The starting design is a 120-residue nanobody directed at an ABM domain-containing protein from Dothideomycetes. All structures and binding outcomes here are computational estimates, and none has been measured. Residues are numbered sequentially along each chain, not by an antibody scheme.

Target: MTSQIPIMFTLPPSNRHELILLDVEKPSLKALNKQLTATIASSPNCEEFMAKHKAADTPKEQILELKVHWSSAGRDRKVWPEYTIVTEANFPAILEVLSKGDAKDVLEVKVGKEE

Starting design: QVQLVESGGGLVQPGGSLRLSCAASGFTFSDNLMSWVRQAPGEGFEWVSSIDAGGYINDGDSAKGRFTTSRDDAKNTLYLQMSNLQPEDTGVYYCATREVVSELSFSFSWGQGTQVTVSS

Computed backbone of the complex, before any changes:
Amino acid sequence: MTSQIPIMFTLPPSNRHELILLDVEKPSLKALNKQLTATIASSPNCEEFMAKHKAADTPKEQILELKVHWSSAGRDRKVWPEYTIVTEANFPAILEVLSKGDAKDVLEVKVGKEE
Amino acid sequence: QVQLVESGGGLVQPGGSLRLSCAASGFTFSDNLMSWVRQAPGEGFEWVSSIDAGGYINDGDSAKGRFTTSRDDAKNTLYLQMSNLQPEDTGVYYCATREVVSELSFSFSWGQGTQVTVSS
Repeated sequence: MTSQIPIMFTLPPSNRHELILLDVEKPSLKALNKQLTATIASSPNCEEFMAKHKAADTPKEQILELKVHWSSAGRDRKVWPEYTIVTEANFPAILEVLSKGDAKDVLEVKVGKEE
Repeated sequence: QVQLVESGGGLVQPGGSLRLSCAASGFTFSDNLMSWVRQAPGEGFEWVSSIDAGGYINDGDSAKGRFTTSRDDAKNTLYLQMSNLQPEDTGVYYCATREVVSELSFSFSWGQGTQVTVSS
């Protein structure tokens, strides 16, 4: 009955993490990016990122890239890569893998100016 | 347009206290998470403390136990009460906020800062 899974994300170079609930029934990378954007704007767990970003003097940003870092727990490292870049095409498959894990995989969010 | 103006900085001896203020305009202050960030001389920027729209406070490691963040939504003003100040607290203190500007983008807004100097 669970249509949502928890996922932890990071915003390097910050050492803090944030959690969101991700919808796995109607996968949409645009919906994920919208949810992450709103969370980055409002969550106190993104404060270290904001502070470290001050030096970049970039007043408006958006998500440029998402990577999933795969935990080595219960996985053969000779088969599983350290990370996978999220794309429109692979997102539904990534969600299936995430939904079967035990919440040890981490989403890395890269933000910046739109090109 | 968002404007943030910090005040209340100054020179204080170790162990002293200061209260910083940030006057905000150009956005719905009561809806936004508000933050204090500082920069020590020759160092990077460090998150100090934040308070969300519901009044929930989060402190960075440097602020725990010594600094108290508060907000007055009727006056659109953010406060930082600093106590037991030490020389390592010296720096420029900035008021900051961020908001969604479109579905897929966000913006950061910062004041010009107020100088706090802790020196014997």

The binder's CDR3 lies along a helical face of the target. Its R98 forms a salt bridge with target E47, its E103 pairs with target K34, and its F106 packs against target T37 and I40. The backbones of binder F106 and F108 hydrogen-bond to those of target E61 and P59. CDR1 and CDR2 meet target P44 and E47, while the framework covers target M50, A51 and K54.

Each candidate applies swaps to the reference, the best design so far, and is compared with it.

## Candidate 1

R98→L in CDR3 is predicted to diminish binding sharply, and the model cannot place the variant reliably. Besides pairing with target E47, the arginine hydrogen-bonds to the backbone of target I40 and S43 and packs against A41 and M50. Leucine can supply only packing, so the missing polar anchor is the likely cause.

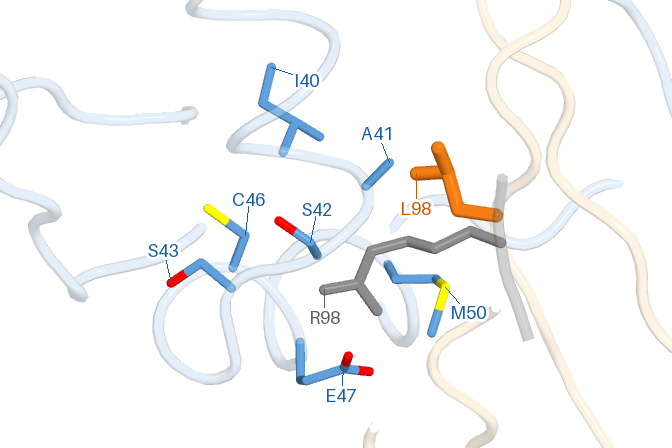
R98→L, with the old side chain gray, the new one orange and target residues, including I40, S43 and E47, blue. Throughout, dashed lines are the polar contacts of just the one model drawn; only those that persist from model to model count as bonds in the text.

## Candidate 2

E103→H in CDR3 comes out behind in the prediction, with an uncertain binding position. A mostly neutral histidine probably cannot replace the glutamate's salt bridge to target K34.

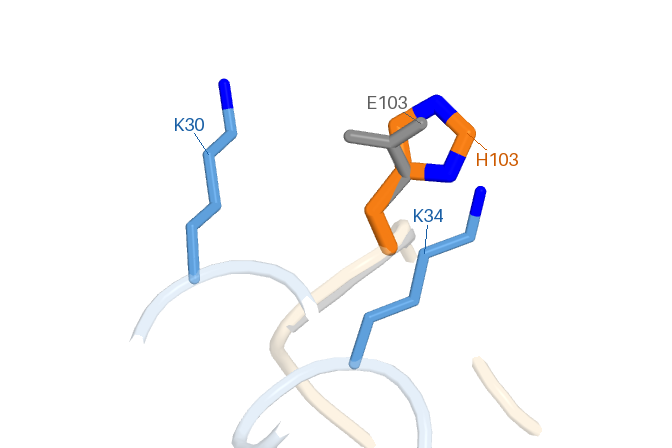
E103→H near target K30 and K34.

## Candidate 3

With S35→Y/L104→E, predicted binding falls steeply and no dependable complex emerges. In the reference, CDR1 S35 hydrogen-bonds to target E47, and CDR3 L104 rests on target K30, N33 and K34. Crowding by tyrosine or the loss of leucine packing could be responsible.

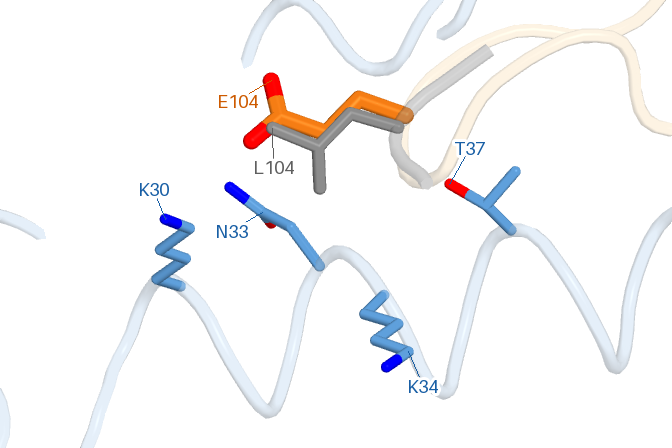
L104→E near target K30, N33, K34 and T37.

## Candidate 4

S107→G in CDR3 falls far behind in the prediction and leaves the binder's placement unresolved. The serine only grazes target P59 and K60, so its contacts do not explain the loss. Glycine may loosen the backbone between the hydrogen-bonded positions 106 and 108.

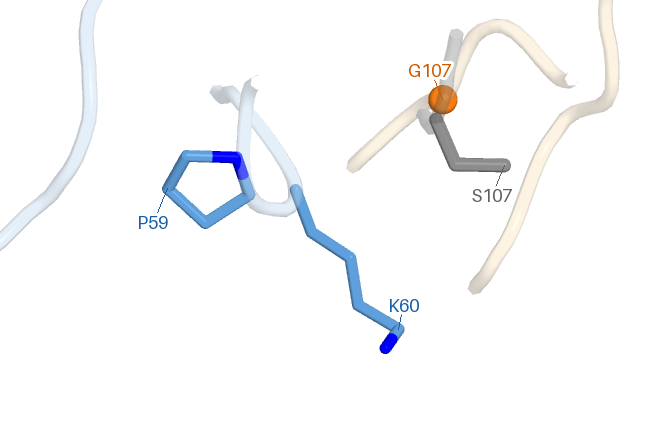
S107→G beside target P59 and K60.

## Candidate 5

V100→Y/L104→E, both in CDR3, leaves predicted binding about level. Tyrosine packs on target T37 and A38, which valine only brushes, and binder E103 gains a backbone hydrogen bond to target T37. E104 gives up the leucine's packing. Its tolerance here points to Y35 as the problem in candidate 3, although Y100 may be compensating.

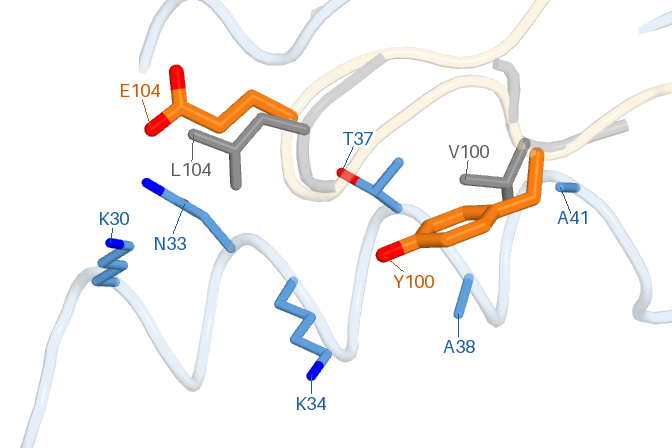
V100→Y/L104→E with target K30, N33, K34, T37, A38 and A41.

## Candidate 6

V101→A in CDR3 makes little difference to the prediction. Both side chains pack on target K60, so a methyl group appears sufficient.

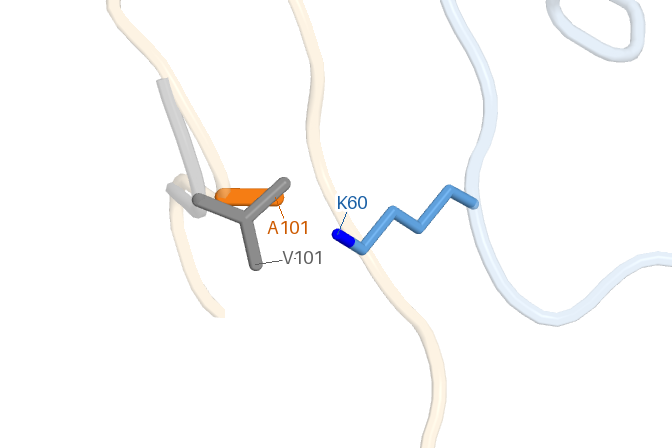
V101→A beside target K60.

## Candidate 7

V101→H/L104→P is predicted to diminish binding greatly, and no trustworthy arrangement is found. These CDR3 swaps replace the valine against target K60 and the leucine against target K30, N33 and K34. Proline may distort the loop, or histidine may fit poorly beside the lysine.

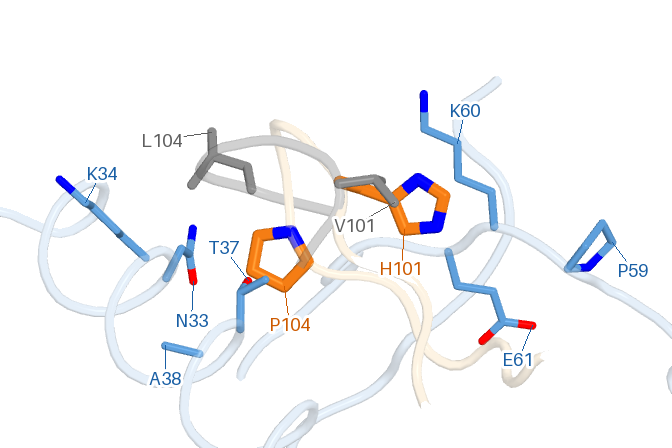
V101→H/L104→P laid onto the earlier design's pose, with target N33, K34, T37 and K60.

## Candidate 8

N58→A/F108→S comes out ahead in the prediction and becomes the reference. In CDR2, A58 keeps the asparagine's contact with target P44. In CDR3, S108 retains the backbone hydrogen bond to target P59 but gives up packing on F49, M50 and H53.

Binder L33 gains contacts with target S42, S43 and E47, while binder S50 leaves E47 and binder R98 loses its bond to the S43 backbone. Smaller side chains may let the nanobody settle differently, but neither swap can be credited alone.

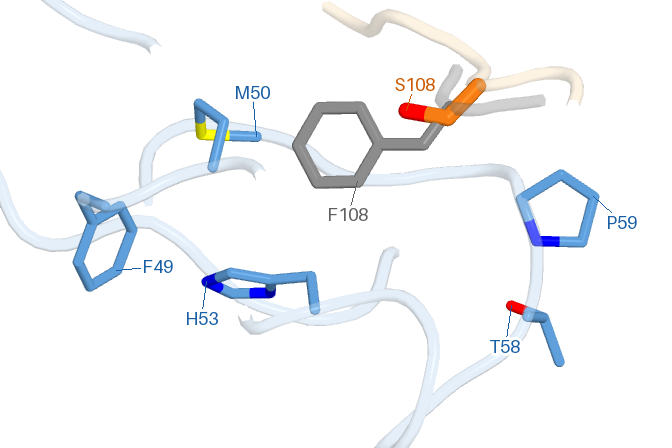
F108→S near target F49, M50, H53 and P59.

## Candidate 9

D52→Q/S105→H is predicted to boost binding, and both swaps are carried forward. Q52 in CDR2 packs on target P44, as the aspartate does. In CDR3, serine makes only glancing contacts, whereas the longer histidine packs on and hydrogen-bonds to Q62 in a target strand. Binder L33 loses contact with target S43, and binder S50 with target P44.

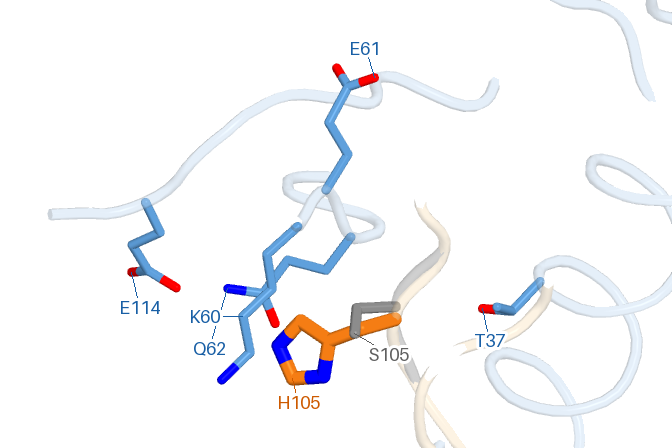
S105→H near target K60, E61 and Q62.

## Candidate 10

The reversal H105→S comes out behind in the prediction. Serine still packs on target Q62 but lacks the hydrogen bond. This isolates a benefit from histidine, plausibly through that bond.

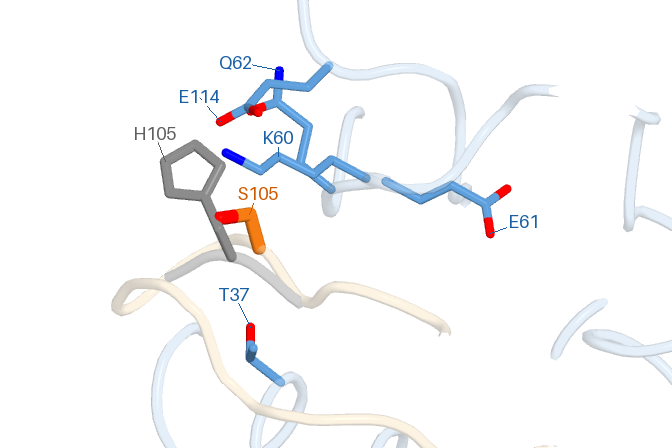
H105→S near target K60, E61 and Q62.

## Candidate 11

S35→R/V100→Q is predicted to diminish binding substantially. R35 trades the serine's hydrogen bond for a salt bridge with target E47, and Q100 extends the valine's packing from target A38 to T37. Binder E103 loses a salt bridge that it makes with target K30 in the reference. Both large replacements at position 35 occur in poor candidates, suggesting limited room, though neither is tested alone.

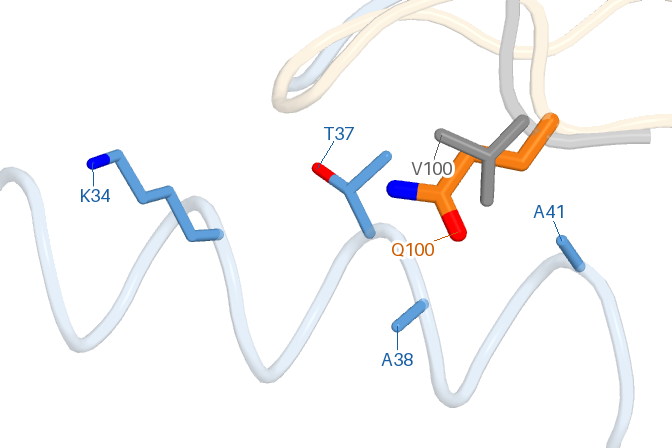
V100→Q near target K34, T37, A38 and A41.

## Candidate 12

I57→T/H105→S finishes behind the reference in the prediction. CDR2 position 57 has no consistent target contact with either residue, and S105 again lacks the hydrogen bond to target Q62. Binder E103 gains a backbone hydrogen bond to target T37, while binder L104 and F106 lose packing on target K34 and T37, respectively. As candidate 10 shows, removing histidine could account for the decline.

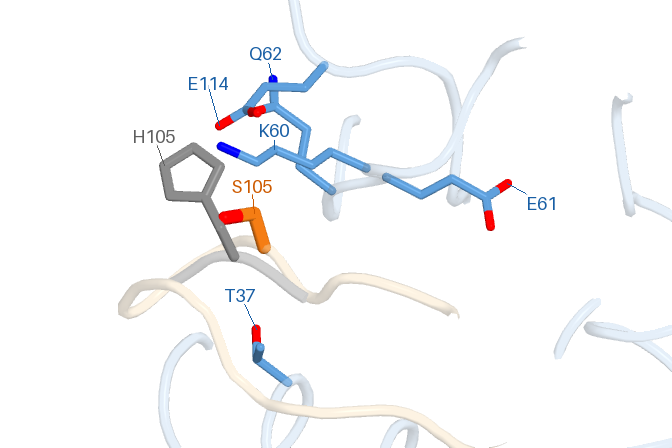
H105→S with target T37, K60, E61, Q62 and E114.

## Candidate 13

Predicted binding is essentially unchanged by S107→T. Threonine packs on target K60, whereas serine skims target T58 and P59. The added contact brings no clear benefit, and S107 stays.

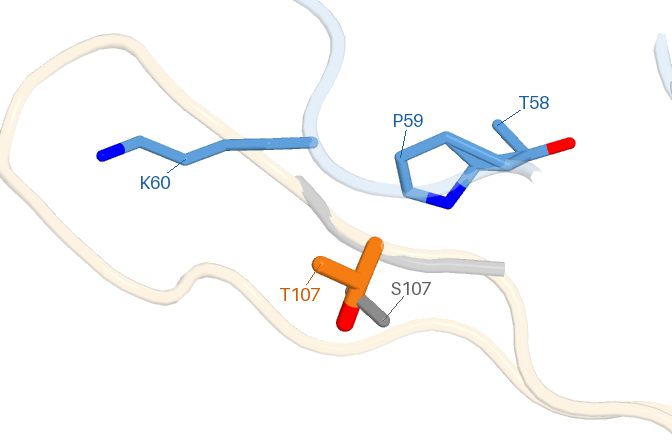
S107→T beside target T58, P59 and K60.

## Candidate 14

L33→F/S109→A is predicted to diminish binding. In CDR1, phenylalanine adds target S43 to the leucine's contacts with S42, P44 and E47. In CDR3, A109 brushes target T58, where serine has no stable partner. Binder W47 gains contact with target P44 as binder Q52 loses it. The larger ring may disturb this patch, but the two effects are not separated.

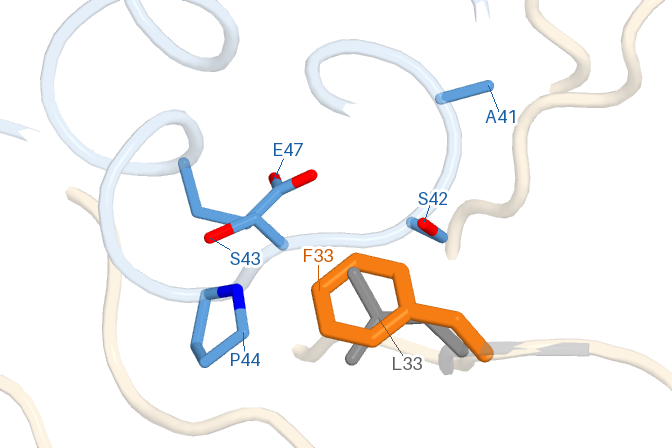
L33→F near target S42, S43, P44 and E47.

## Candidate 15

S107→G/S108→D comes out behind in the prediction. Both serines touch the target only lightly, and G107 does the same. D108 forms a salt bridge with target K54, and binder R98 gains packing on target I40. Given candidate 4, the cost of glycine may outweigh these gains.

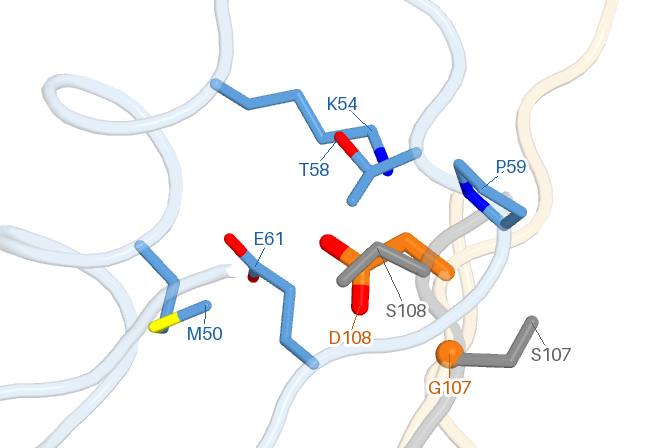
S107→G/S108→D near target M50, K54, T58 and P59.

## Candidate 16

F106→I in CDR3 is predicted to boost binding and becomes the reference. Isoleucine keeps the backbone hydrogen bond to target E61 and the packing on T37, I40 and M50. It adds target A41 and gives up packing on E61 and V111.

Binder S50, Y94 and R98 gain packing on target P44, K54 and E47, respectively, although R98 loses its bond to the I40 backbone. A compact branched side chain probably fits the helical surface better, and its preference for an extended backbone may suit the pairing with E61.

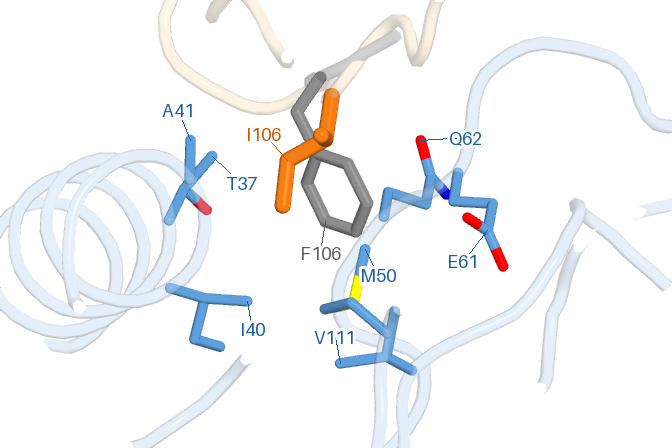
F106→I among target T37, I40, A41, M50 and E61.

## The final design

Candidate 16 is the best design overall, carrying D52→Q/N58→A/S105→H/F106→I/F108→S. It comes out far ahead of the start in the prediction, and its interface is modelled with confidence.

Final design: QVQLVESGGGLVQPGGSLRLSCAASGFTFSDNLMSWVRQAPGEGFEWVSSIQAGGYIADGDSAKGRFTTSRDDAKNTLYLQMSNLQPEDTGVYYCATREVVSELHISSSWGQGTQVTVSS

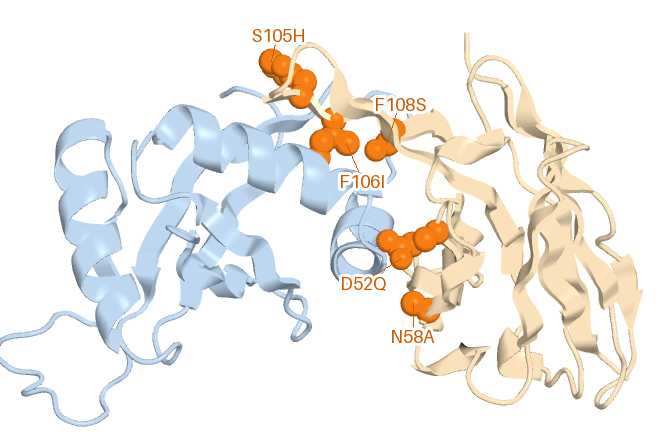
The final complex, with the target pale blue, the binder pale orange and side chains that differ from the start as orange spheres.

## What the target wants

The predictions favor charged anchors in CDR3, with R98 facing target E47 and E103 facing target K34. They also favor a branched hydrophobic residue at 106, against target T37, I40, A41 and M50, and histidine at 105, which can hydrogen-bond to target Q62. Binder S35 supplies a small polar partner for target E47, while binder L33, Q52 and A58 gather around target P44. The framework covers target A51 and K54. Alanine suffices at 101 and threonine is tolerated at 107.

The predictions argue against removing either charged anchor or placing glycine at 107. Evidence against bulky residues at 33 and 35, histidine at 101 and proline at 104 is weaker, since each appears only alongside another swap. An added salt bridge or extra packing does not by itself ensure stronger predicted binding.